Tuning a nanobody against B42

One isoleucine stands out on the bacterial protein B42: it sits just past the end of a helix, where two loops of our starting nanobody close around it. Here we change that 120-residue binder step by step. Nothing was measured in the lab; all structures and binding effects are computational predictions.

The target, B42: MIEAGLDILTLAEVASYLRVTKRTLYRLAQEGTLPAFKLGGTWRFRRDELNQWITENIGKQRIGDP

The starting nanobody: QVKLQQSGGGLVQPGGSLRLSCAASESISRFIAMGWYRQAPGNQRELVATILAGGTTDYADSVKGRFTISRDNAKNTVYLQMNNLEPGDTAVYYCNLGRLLSSGGIYDYWGQGTQVTVSS

Backbone model:
């Protein structure tokens, strides 16, 4: 059974979701910057892992920084 | 340069309601997360509510059931509806929009802050 938080997303879907180019997302996945795995030579992403990663990384800068 | 303009704060009696607004100078669809934080004097800034690009919301325990975060992409505005306000909600409220950089870092844009005061 697949819950919405367990969705497996393609590179194109995640690029749209994260508001970045596919080229940037491909590089970030290869570098291990964000949670990703390969399936048959293409990058795949788990939605719940991406959401956790966003939550862990947002809001860390001081107010007043550009 | 992204600019965030906040409005909607003020003085309210306990039990009252306010809606905070945060208007962005560019499309809010370009951000991976949007949120509201608050800071009372002498305290650290605390997370109040977030909405992720995919629509997932999360709230601090102290505001669950009373506050609702929402957005209007057409108006490039993020909202915080605050109901049943308590004196403990008194703080400066800041909106935050986060953008994923090509480096993989997240850059946070902050609004100027708006005072919310709950007192009789």
């Amino acid at each position: 059974m697949i819950e919405a938080g367990l969705d497996i997303l393609t590179l194109a879907e995640v690029a749209s979701y994260l508001r970045v180019t596919k080229r940037t997302l491909y590089r970030l996945a290869q570098e291990g910057t964000l949670p990703a795995f390969k399936l048959g030579g293409t990058w795949r992403f788990r939605r719940d892992e991406l959401n956790q990663w966003i939550t862990e990384n947002i809001g860390k800068q001081r107010i007043g920084d550009p | 340069q992204v600019k965030l303009q906040q409005s909607g704060g003020g003085l309210v009696q306990p039990g009252g309601s306010l809606r905070l607004s945060c208007a962005a100078s560019e499309s809010i669809s370009r951000f991976i997360a949007m949120g509201w934080y608050r800071q009372a004097p002498g305290n650290q800034r605390e997370l109040v509510a977030t909405i992720l690009a995919g629509g997932t919301t999360d709230y601090a325990d102290s505001v669950k059931g009373r506050f609702t975060i929402s957005r209007d992409n057409a108006k490039n505005t993020v909202y915080l509806q605050m109901n049943n306000l308590e004196p403990g909600d008194t703080a400066v409220y800041y909106c935050n929009l986060g953008r994923l950089l090509s480096s993989g870092g997240i850059y946070d844009y902050w609004g100027q802050g708006t005072q919310v005061t709950v007192s009789s």

Numbering runs sequentially along each chain, without an antibody scheme. That isoleucine is the target's Ile58, met by the binder's Ala33 in CDR1 and Ile106 and Asp108 in CDR3. CDR2 lies against the target's Tyr17 and Asn51, while CDR3 and the framework hold the target's tail from Gly59 onward. Each mutant is compared with the parent, meaning the best design so far, and only improvements are carried forward.

Mutant 1. Does binding survive A53E+G104F intact? Result: no, it is predicted to weaken. In the parent, CDR2's Ala53 rests on the target's Tyr17, and CDR3's Gly104 grazes the target's Leu28, Thr33 and Trp53. The mutant cannot be placed reliably, so its contacts are unknown. Either the new charge or the bulky ring could be responsible.

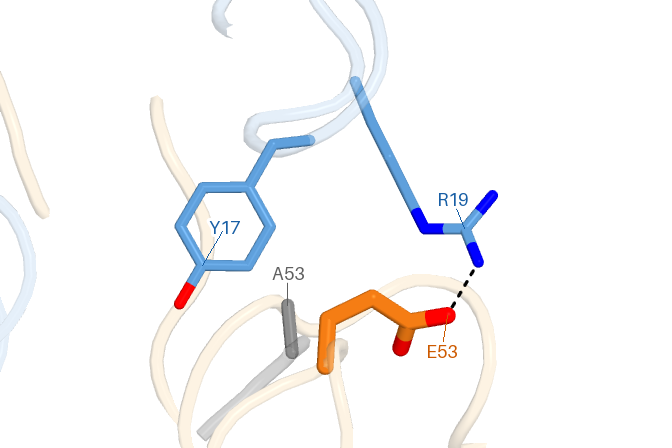
A53E beside the target's Tyr17 and Arg19, with the old side chain gray, the new one orange and target residues blue. These views use one predicted model apiece and draw its polar contacts as dashes; the discussion ignores those that don't recur across predictions.

Mutant 2. What's the binding outcome of I32K? Result: a predicted reduction. Ile32 in CDR1 nestles against the target's Leu18 and Ile54, and with lysine there no dependable pose emerges. A likely reason is that this greasy patch offers a charged group nothing in return for the water it must shed.

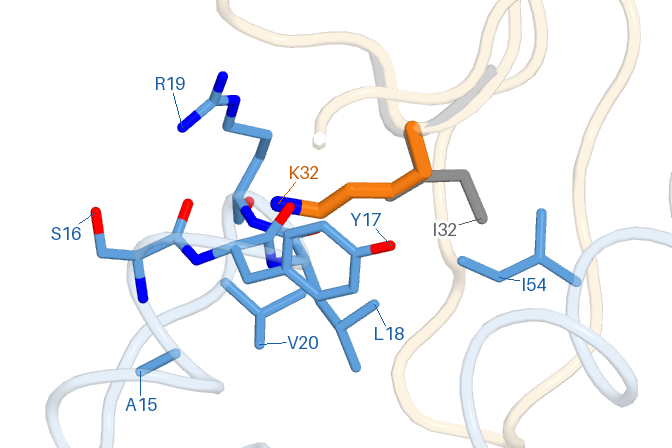
I32K laid onto the parent's pose, near the target's Leu18, Arg19 and Ile54.

Mutant 3. Judge S102N: does binding to the target drop? Result: no, it is predicted to hold steady. Ser102 in CDR3 hydrogen-bonds to the target's Arg27 through its own backbone, and asparagine does the same. That probably explains why the swap matters so little.

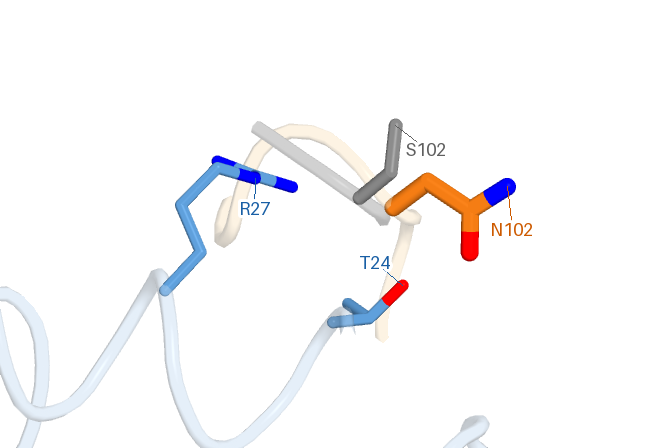
S102N with the target's Thr24 and Arg27.

Mutant 4. Does binding survive L52E+S102F intact? Result: no, predicted binding weakens sharply. The parent's Leu52, in CDR2, leans on the target's Asn51, while Ser102 makes its backbone bond. The mutant has no trustworthy pose. Glutamate may be a poor substitute for leucine's nonpolar surface, or phenylalanine may disturb CDR3; the pair cannot tell us which.

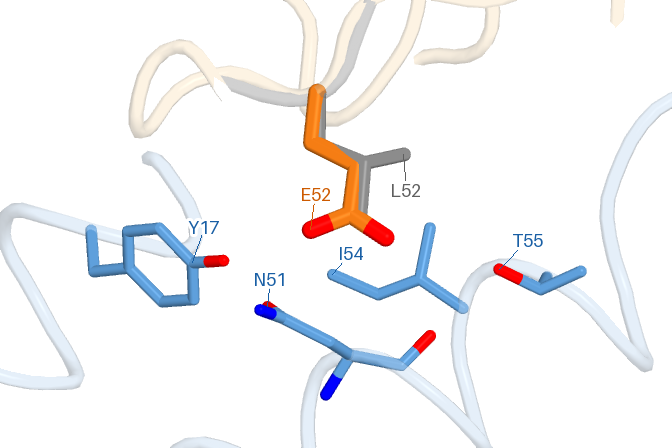
L52E laid onto the parent's pose, near the target's Tyr17, Asn51, Ile54 and Thr55.

Mutant 5. What's the binding outcome of L52Y? Result: no meaningful shift is predicted. Tyrosine keeps leucine's contact with the target's Asn51, reaches its Tyr17 and Ile54, and hydrogen-bonds to its Thr55. Meanwhile, the binder's Tyr107 and Asp108 lose bonds to the target's backbone at Pro66 and Lys60. Local gains may be cancelled by distant losses, and leucine stays.

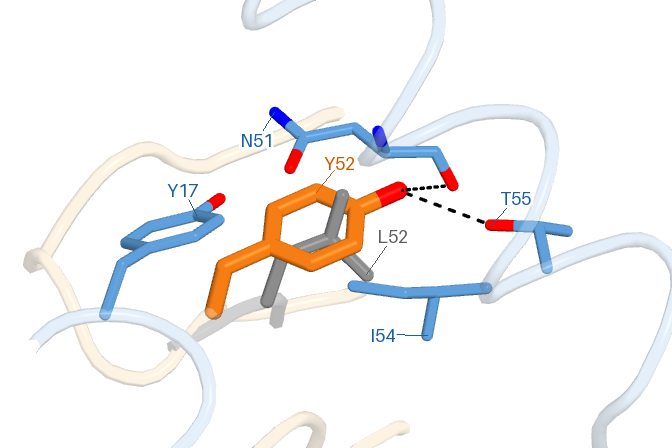
L52Y among the target's Tyr17, Asn51, Ile54 and Thr55.

Mutant 6. Judge R30M+N96H: does binding drop? Result: no, predicted binding climbs steeply, and this becomes the parent. In CDR1, Met30 only brushes the target's Arg19, as arginine did. In CDR3, Asn96 hardly reached the target's Ile58, but histidine settles against it, and the framework's Tyr37 and Arg45 gain contacts with the target's Gly59. Fuller packing may help, as may removing a positive charge near Arg19, but neither mutation can take the credit alone.

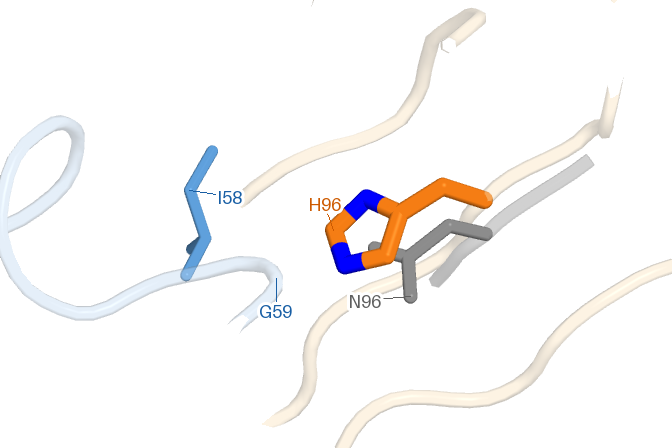
N96H beside the target's Ile58 and Gly59.

Mutant 7. Does binding survive T50W+D58H intact? Result: no, it weakens greatly in the prediction. CDR2's Thr50 and Asp58 scarcely touch the target. Tryptophan now reaches the target's Thr55, histidine finds no lasting partner, and other binder residues lose packing against the target's Tyr17, Gly59 and Gln61. The large ring may wedge the surfaces apart, although histidine could contribute too.

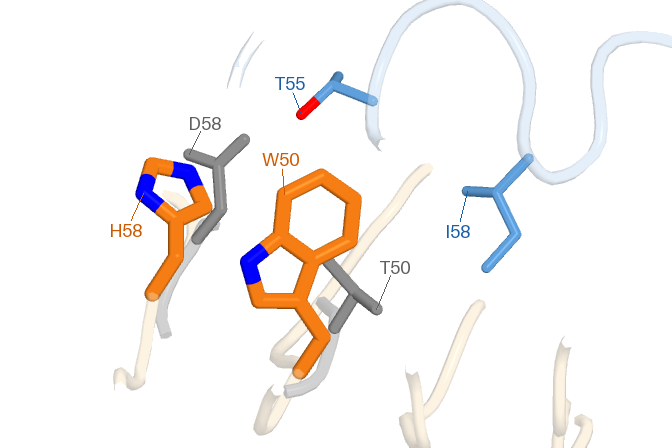
T50W+D58H with the target's Thr55 and Ile58.

Mutant 8. What's the binding outcome of A53Y? Result: a reduction in computed binding. Ala53 sits against the target's Tyr17 and bonds to it through the binder's backbone. Tyrosine gives up both interactions, instead packing and hydrogen-bonding with the target's Arg19. On this parent, that appears to be a poor trade.

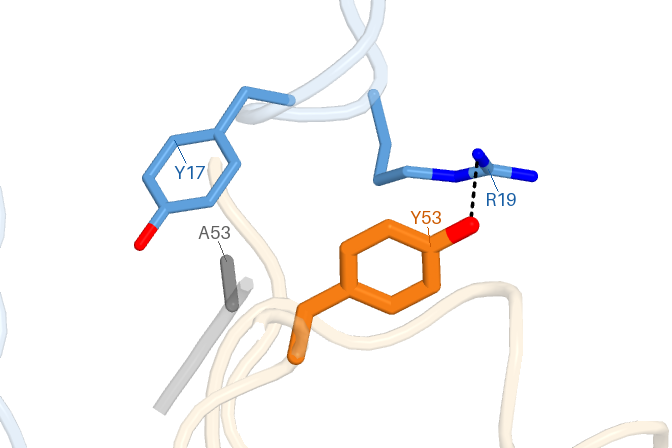
A53Y with the target's Tyr17 and Arg19.

Mutant 9. Judge H96V: does binding drop? Result: yes, it is predicted to drop. Valine still meets the target's Ile58, but the binder's Ser29, Ala53 and Leu100 lose contacts with the target's Arg19, Tyr17 and Trp53, respectively. Histidine's shape may help seat the whole binder in a way the smaller, branched valine does not.

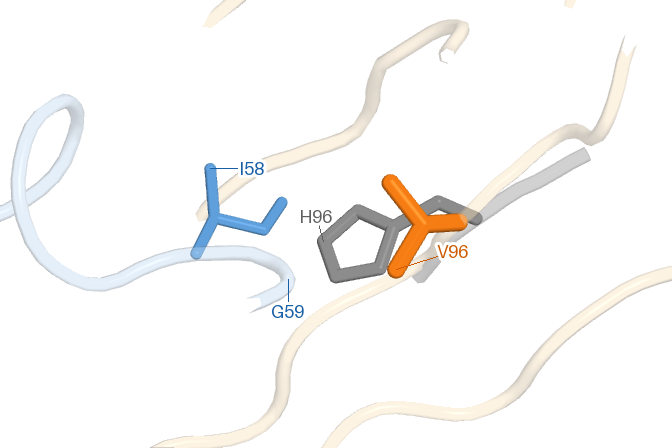
H96V beside the target's Ile58 and Gly59.

Mutant 10. Does binding survive I32M intact? Result: no, modelled binding weakens. Methionine touches the target's Leu18 and Ile54 just as isoleucine does, though the binder's Tyr107 slips off the target's Gln61. Being hydrophobic seems insufficient here: a flexible chain may fit less snugly than a compact, branched one.

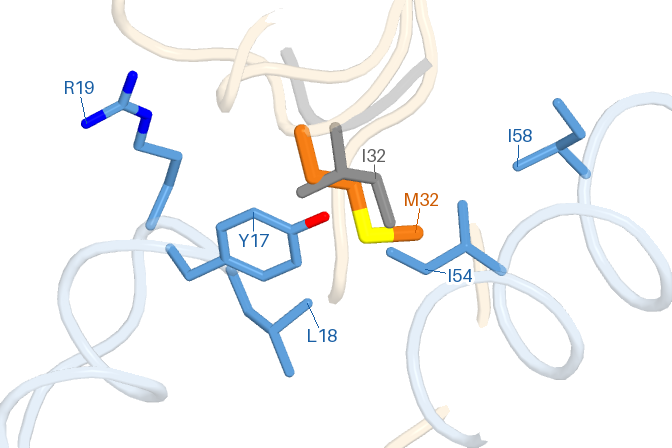
I32M near the target's Leu18, Ile54 and Ile58.

Mutant 11. What's the binding outcome of D108T? Result: a predicted reduction. Asp108 in CDR3 hydrogen-bonds to the target's backbone at Gly59, Lys60 and Gln61, whereas threonine makes only glancing contact. The framework's Arg45 also loses its bonds to this stretch, and Tyr94 leaves the target's Ile63. A carboxylate can gather neighboring backbone NH groups, so aspartate probably pins the tail where the framework can reach it.

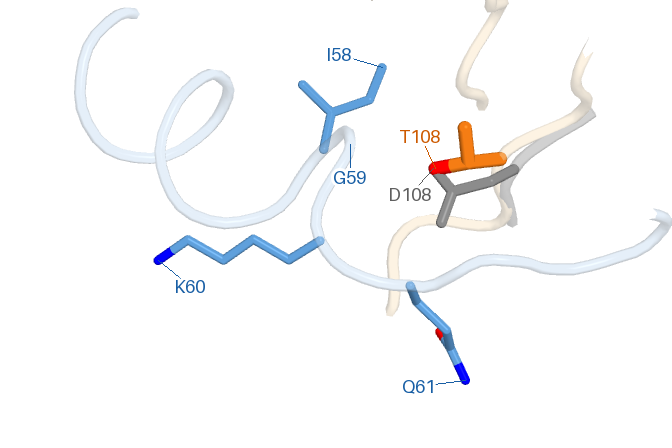
D108T with the target's Ile58, Gly59, Lys60 and Gln61.

Mutant 12. Judge T56N: does binding drop? Result: no, computed binding holds steady. CDR2's Thr56 hydrogen-bonds to the target's Asn51, while asparagine merely skims that residue and the target's Arg47. The binder's Ala53 also loses its packing. Threonine's bond seems dispensable, perhaps because water can replace it.

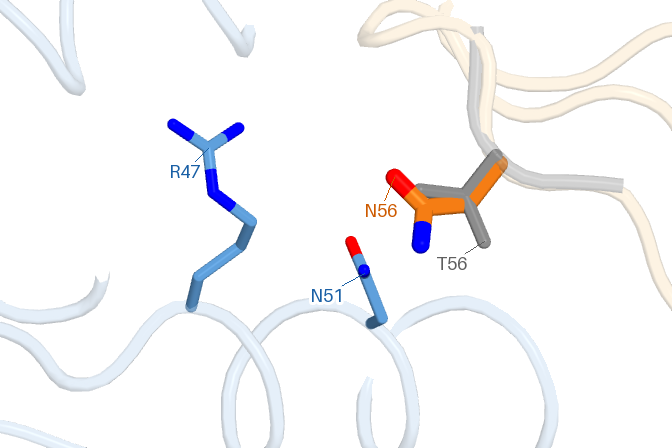
T56N near the target's Arg47 and Asn51.

Mutant 13. Does binding survive S29D+I32L intact? Result: no, it is expected to weaken. In CDR1, Asp29 keeps serine's backbone bond to the target's Arg19 without adding a salt bridge, and Leu32 still meets the target's Leu18 and Ile54. These contacts do not explain the loss. A preference for isoleucine's shape would fit mutants 2 and 10, but S29D may share the blame.

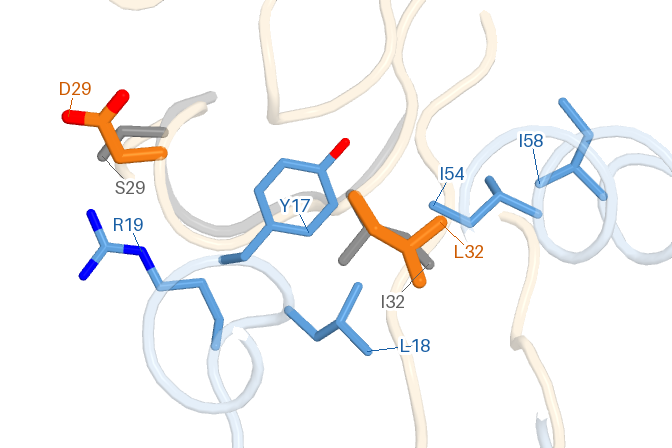
S29D+I32L near the target's Leu18, Arg19 and Ile54.

Mutant 14. What's the binding outcome of G54D? Result: a predicted improvement, making this the parent. Gly54 in CDR2 hardly reaches the target's Tyr17. Aspartate lies against that ring, forms a salt bridge with the target's Arg47 and hydrogen-bonds to its Asn51. Those two sit a helical turn apart, well placed to share a carboxylate. The gains apparently outweigh the binder's Tyr37 losing touch with the target's Gly59.

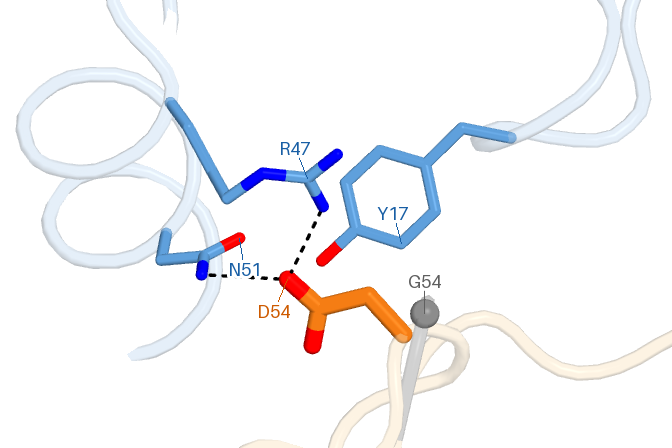
G54D with the target's Tyr17, Arg47 and Asn51.

Mutant 15. Judge A53Y on this parent: does binding drop? Result: no, predicted binding climbs, and the mutation is kept. Where alanine touched only the target's Tyr17, tyrosine also lies against its Leu18, Asn51 and Ile54 and hydrogen-bonds to Asn51. The binder's Met30 settles onto the target's Arg19, although Asp54 loses its packing and Thr56 its hydrogen bond. In mutant 8 the same ring turned toward Arg19 and hurt. The two parents differ only by G54D, so aspartate plausibly holds CDR2 where the ring can enter this pocket.

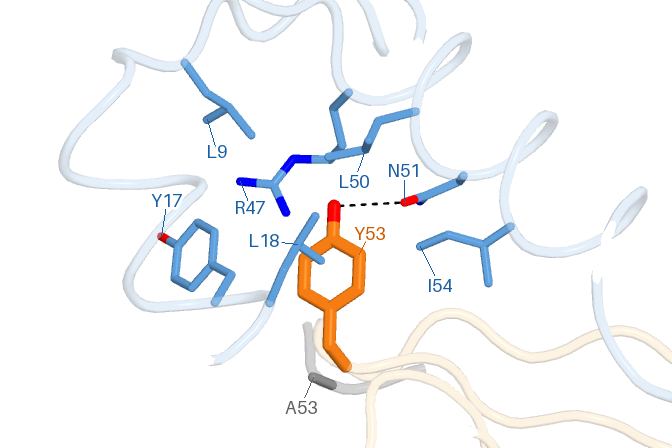
A53Y among the target's Tyr17, Leu18, Arg47, Asn51 and Ile54.

Mutant 16. Does binding survive L52A+Y107E intact? Result: no, a large loss is predicted. Leu52 rests on the target's Asn51 and CDR3's Tyr107 on its Gln61, and neither replacement keeps a stable contact. Leucine may support the neighboring Tyr53 and Asp54, but this mutant alone cannot separate the two losses.

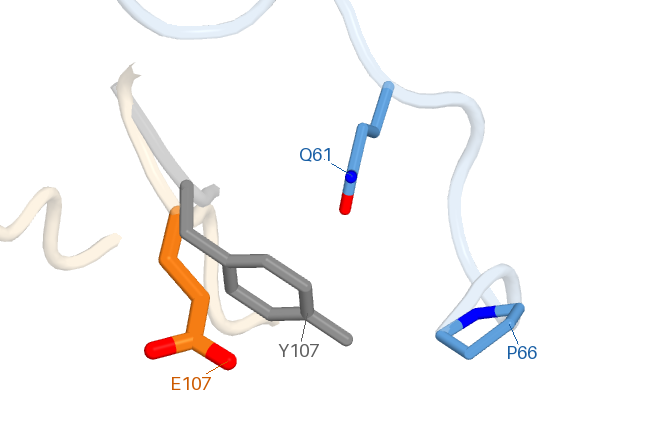
Y107E with the target's Gln61 and Pro66.

Mutant 17. What's the binding outcome of S102A? Result: no meaningful shift in the prediction. Alanine retains the backbone bond to the target's Arg27. Together with mutant 3, this suggests that serine's hydroxyl contributes little.

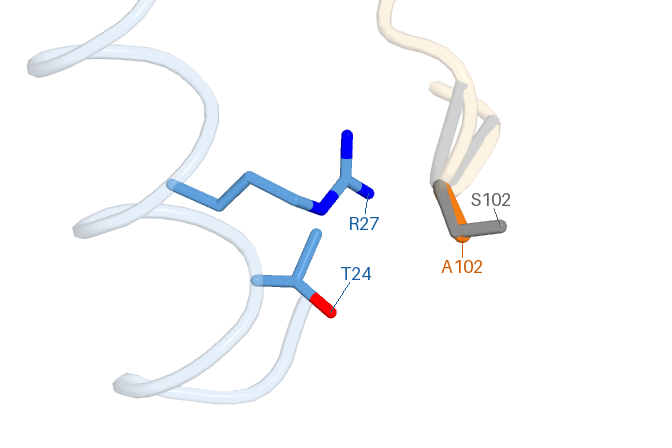
S102A beside the target's Thr24 and Arg27.

Mutant 18. Judge Y53F: does binding drop? Result: yes, predicted binding drops sharply. Phenylalanine stays against the target's Tyr17, Leu18 and Ile54 and picks up its Leu50, but loses both packing and the hydrogen bond with its Asn51. Only a hydroxyl has been removed. Since even alanine served reasonably here, a large ring seems to pay off only when that polar link secures it in the pocket.

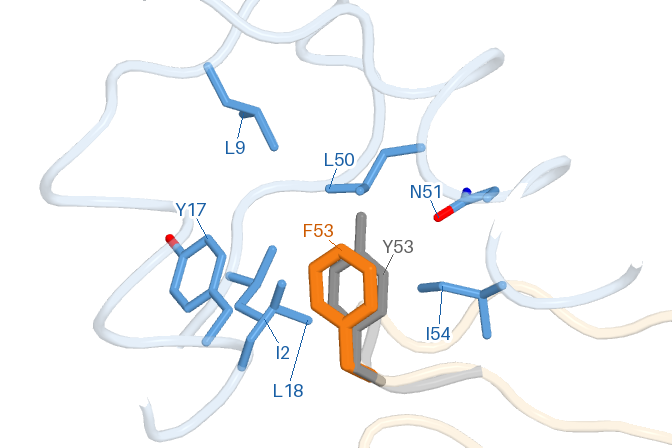
Y53F among the target's Tyr17, Leu18, Leu50, Asn51 and Ile54.

Mutant 19. Does binding survive Y107E intact? Result: yes, it is predicted to stay about the same, so the parent stands. Tyrosine's contact with the target's Gln61 disappears, and glutamate finds no steady replacement. This points to L52A as the likely cause of the loss in mutant 16, although L52A was never tried alone.

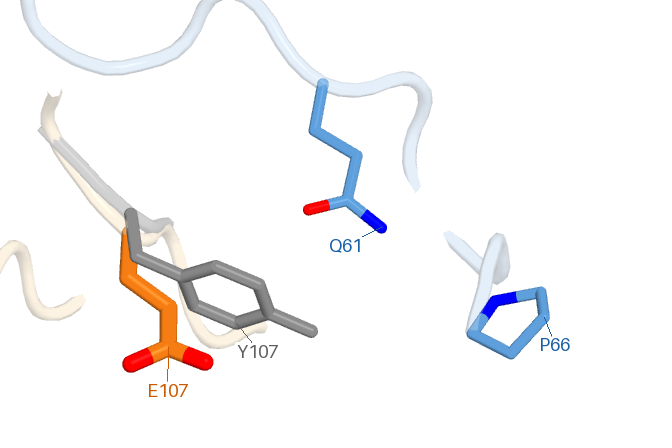
Y107E near the target's Gln61 and Pro66.

The best design is mutant 15, which carries R30M+A53Y+G54D+N96H. It is predicted to bind far better than the starting nanobody, and its interface is modelled with confidence.

Its sequence: QVKLQQSGGGLVQPGGSLRLSCAASESISMFIAMGWYRQAPGNQRELVATILYDGTTDYADSVKGRFTISRDNAKNTVYLQMNNLEPGDTAVYYCHLGRLLSSGGIYDYWGQGTQVTVSS

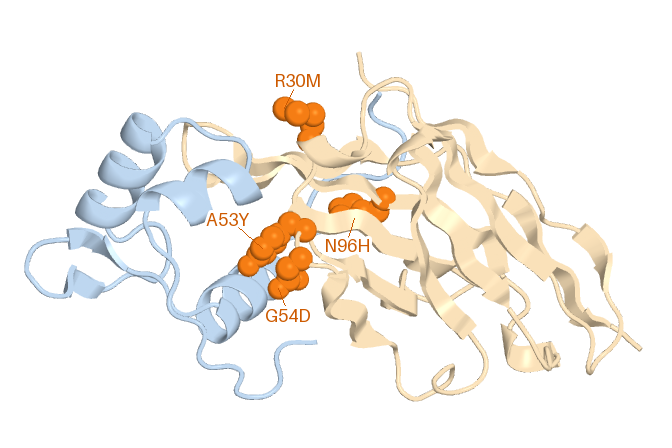
The final complex, with the target pale blue, the binder pale orange and side chains that differ from the start as orange spheres.

So what does B42 want from a binder? In CDR2, the predictions favor Asp54 facing the target's Arg47 and Asn51, together with Tyr53, whose ring meets the target's Tyr17, Leu18 and Ile54 while its hydroxyl reaches Asn51. Tyrosine is favored only with the aspartate in place. Next door, position 52 appears to need a sizeable side chain such as leucine or tyrosine.

Elsewhere, the predictions favor Ile32 on the target's Leu18 and Ile54, His96 on its Ile58, and Asp108 along the backbone of its tail. Met30 arrived with His96, so its own value is unknown. There is more freedom at binder positions 56, 102 and 107, where single mutations changed little.

The predictions argue against replacing the binder's Ile32, even with another hydrophobic residue, putting valine at 96, or removing Asp108's carboxylate or Tyr53's hydroxyl. With less certainty, because the evidence comes from paired mutations, they also discourage shrinking or charging position 52 and crowding position 50.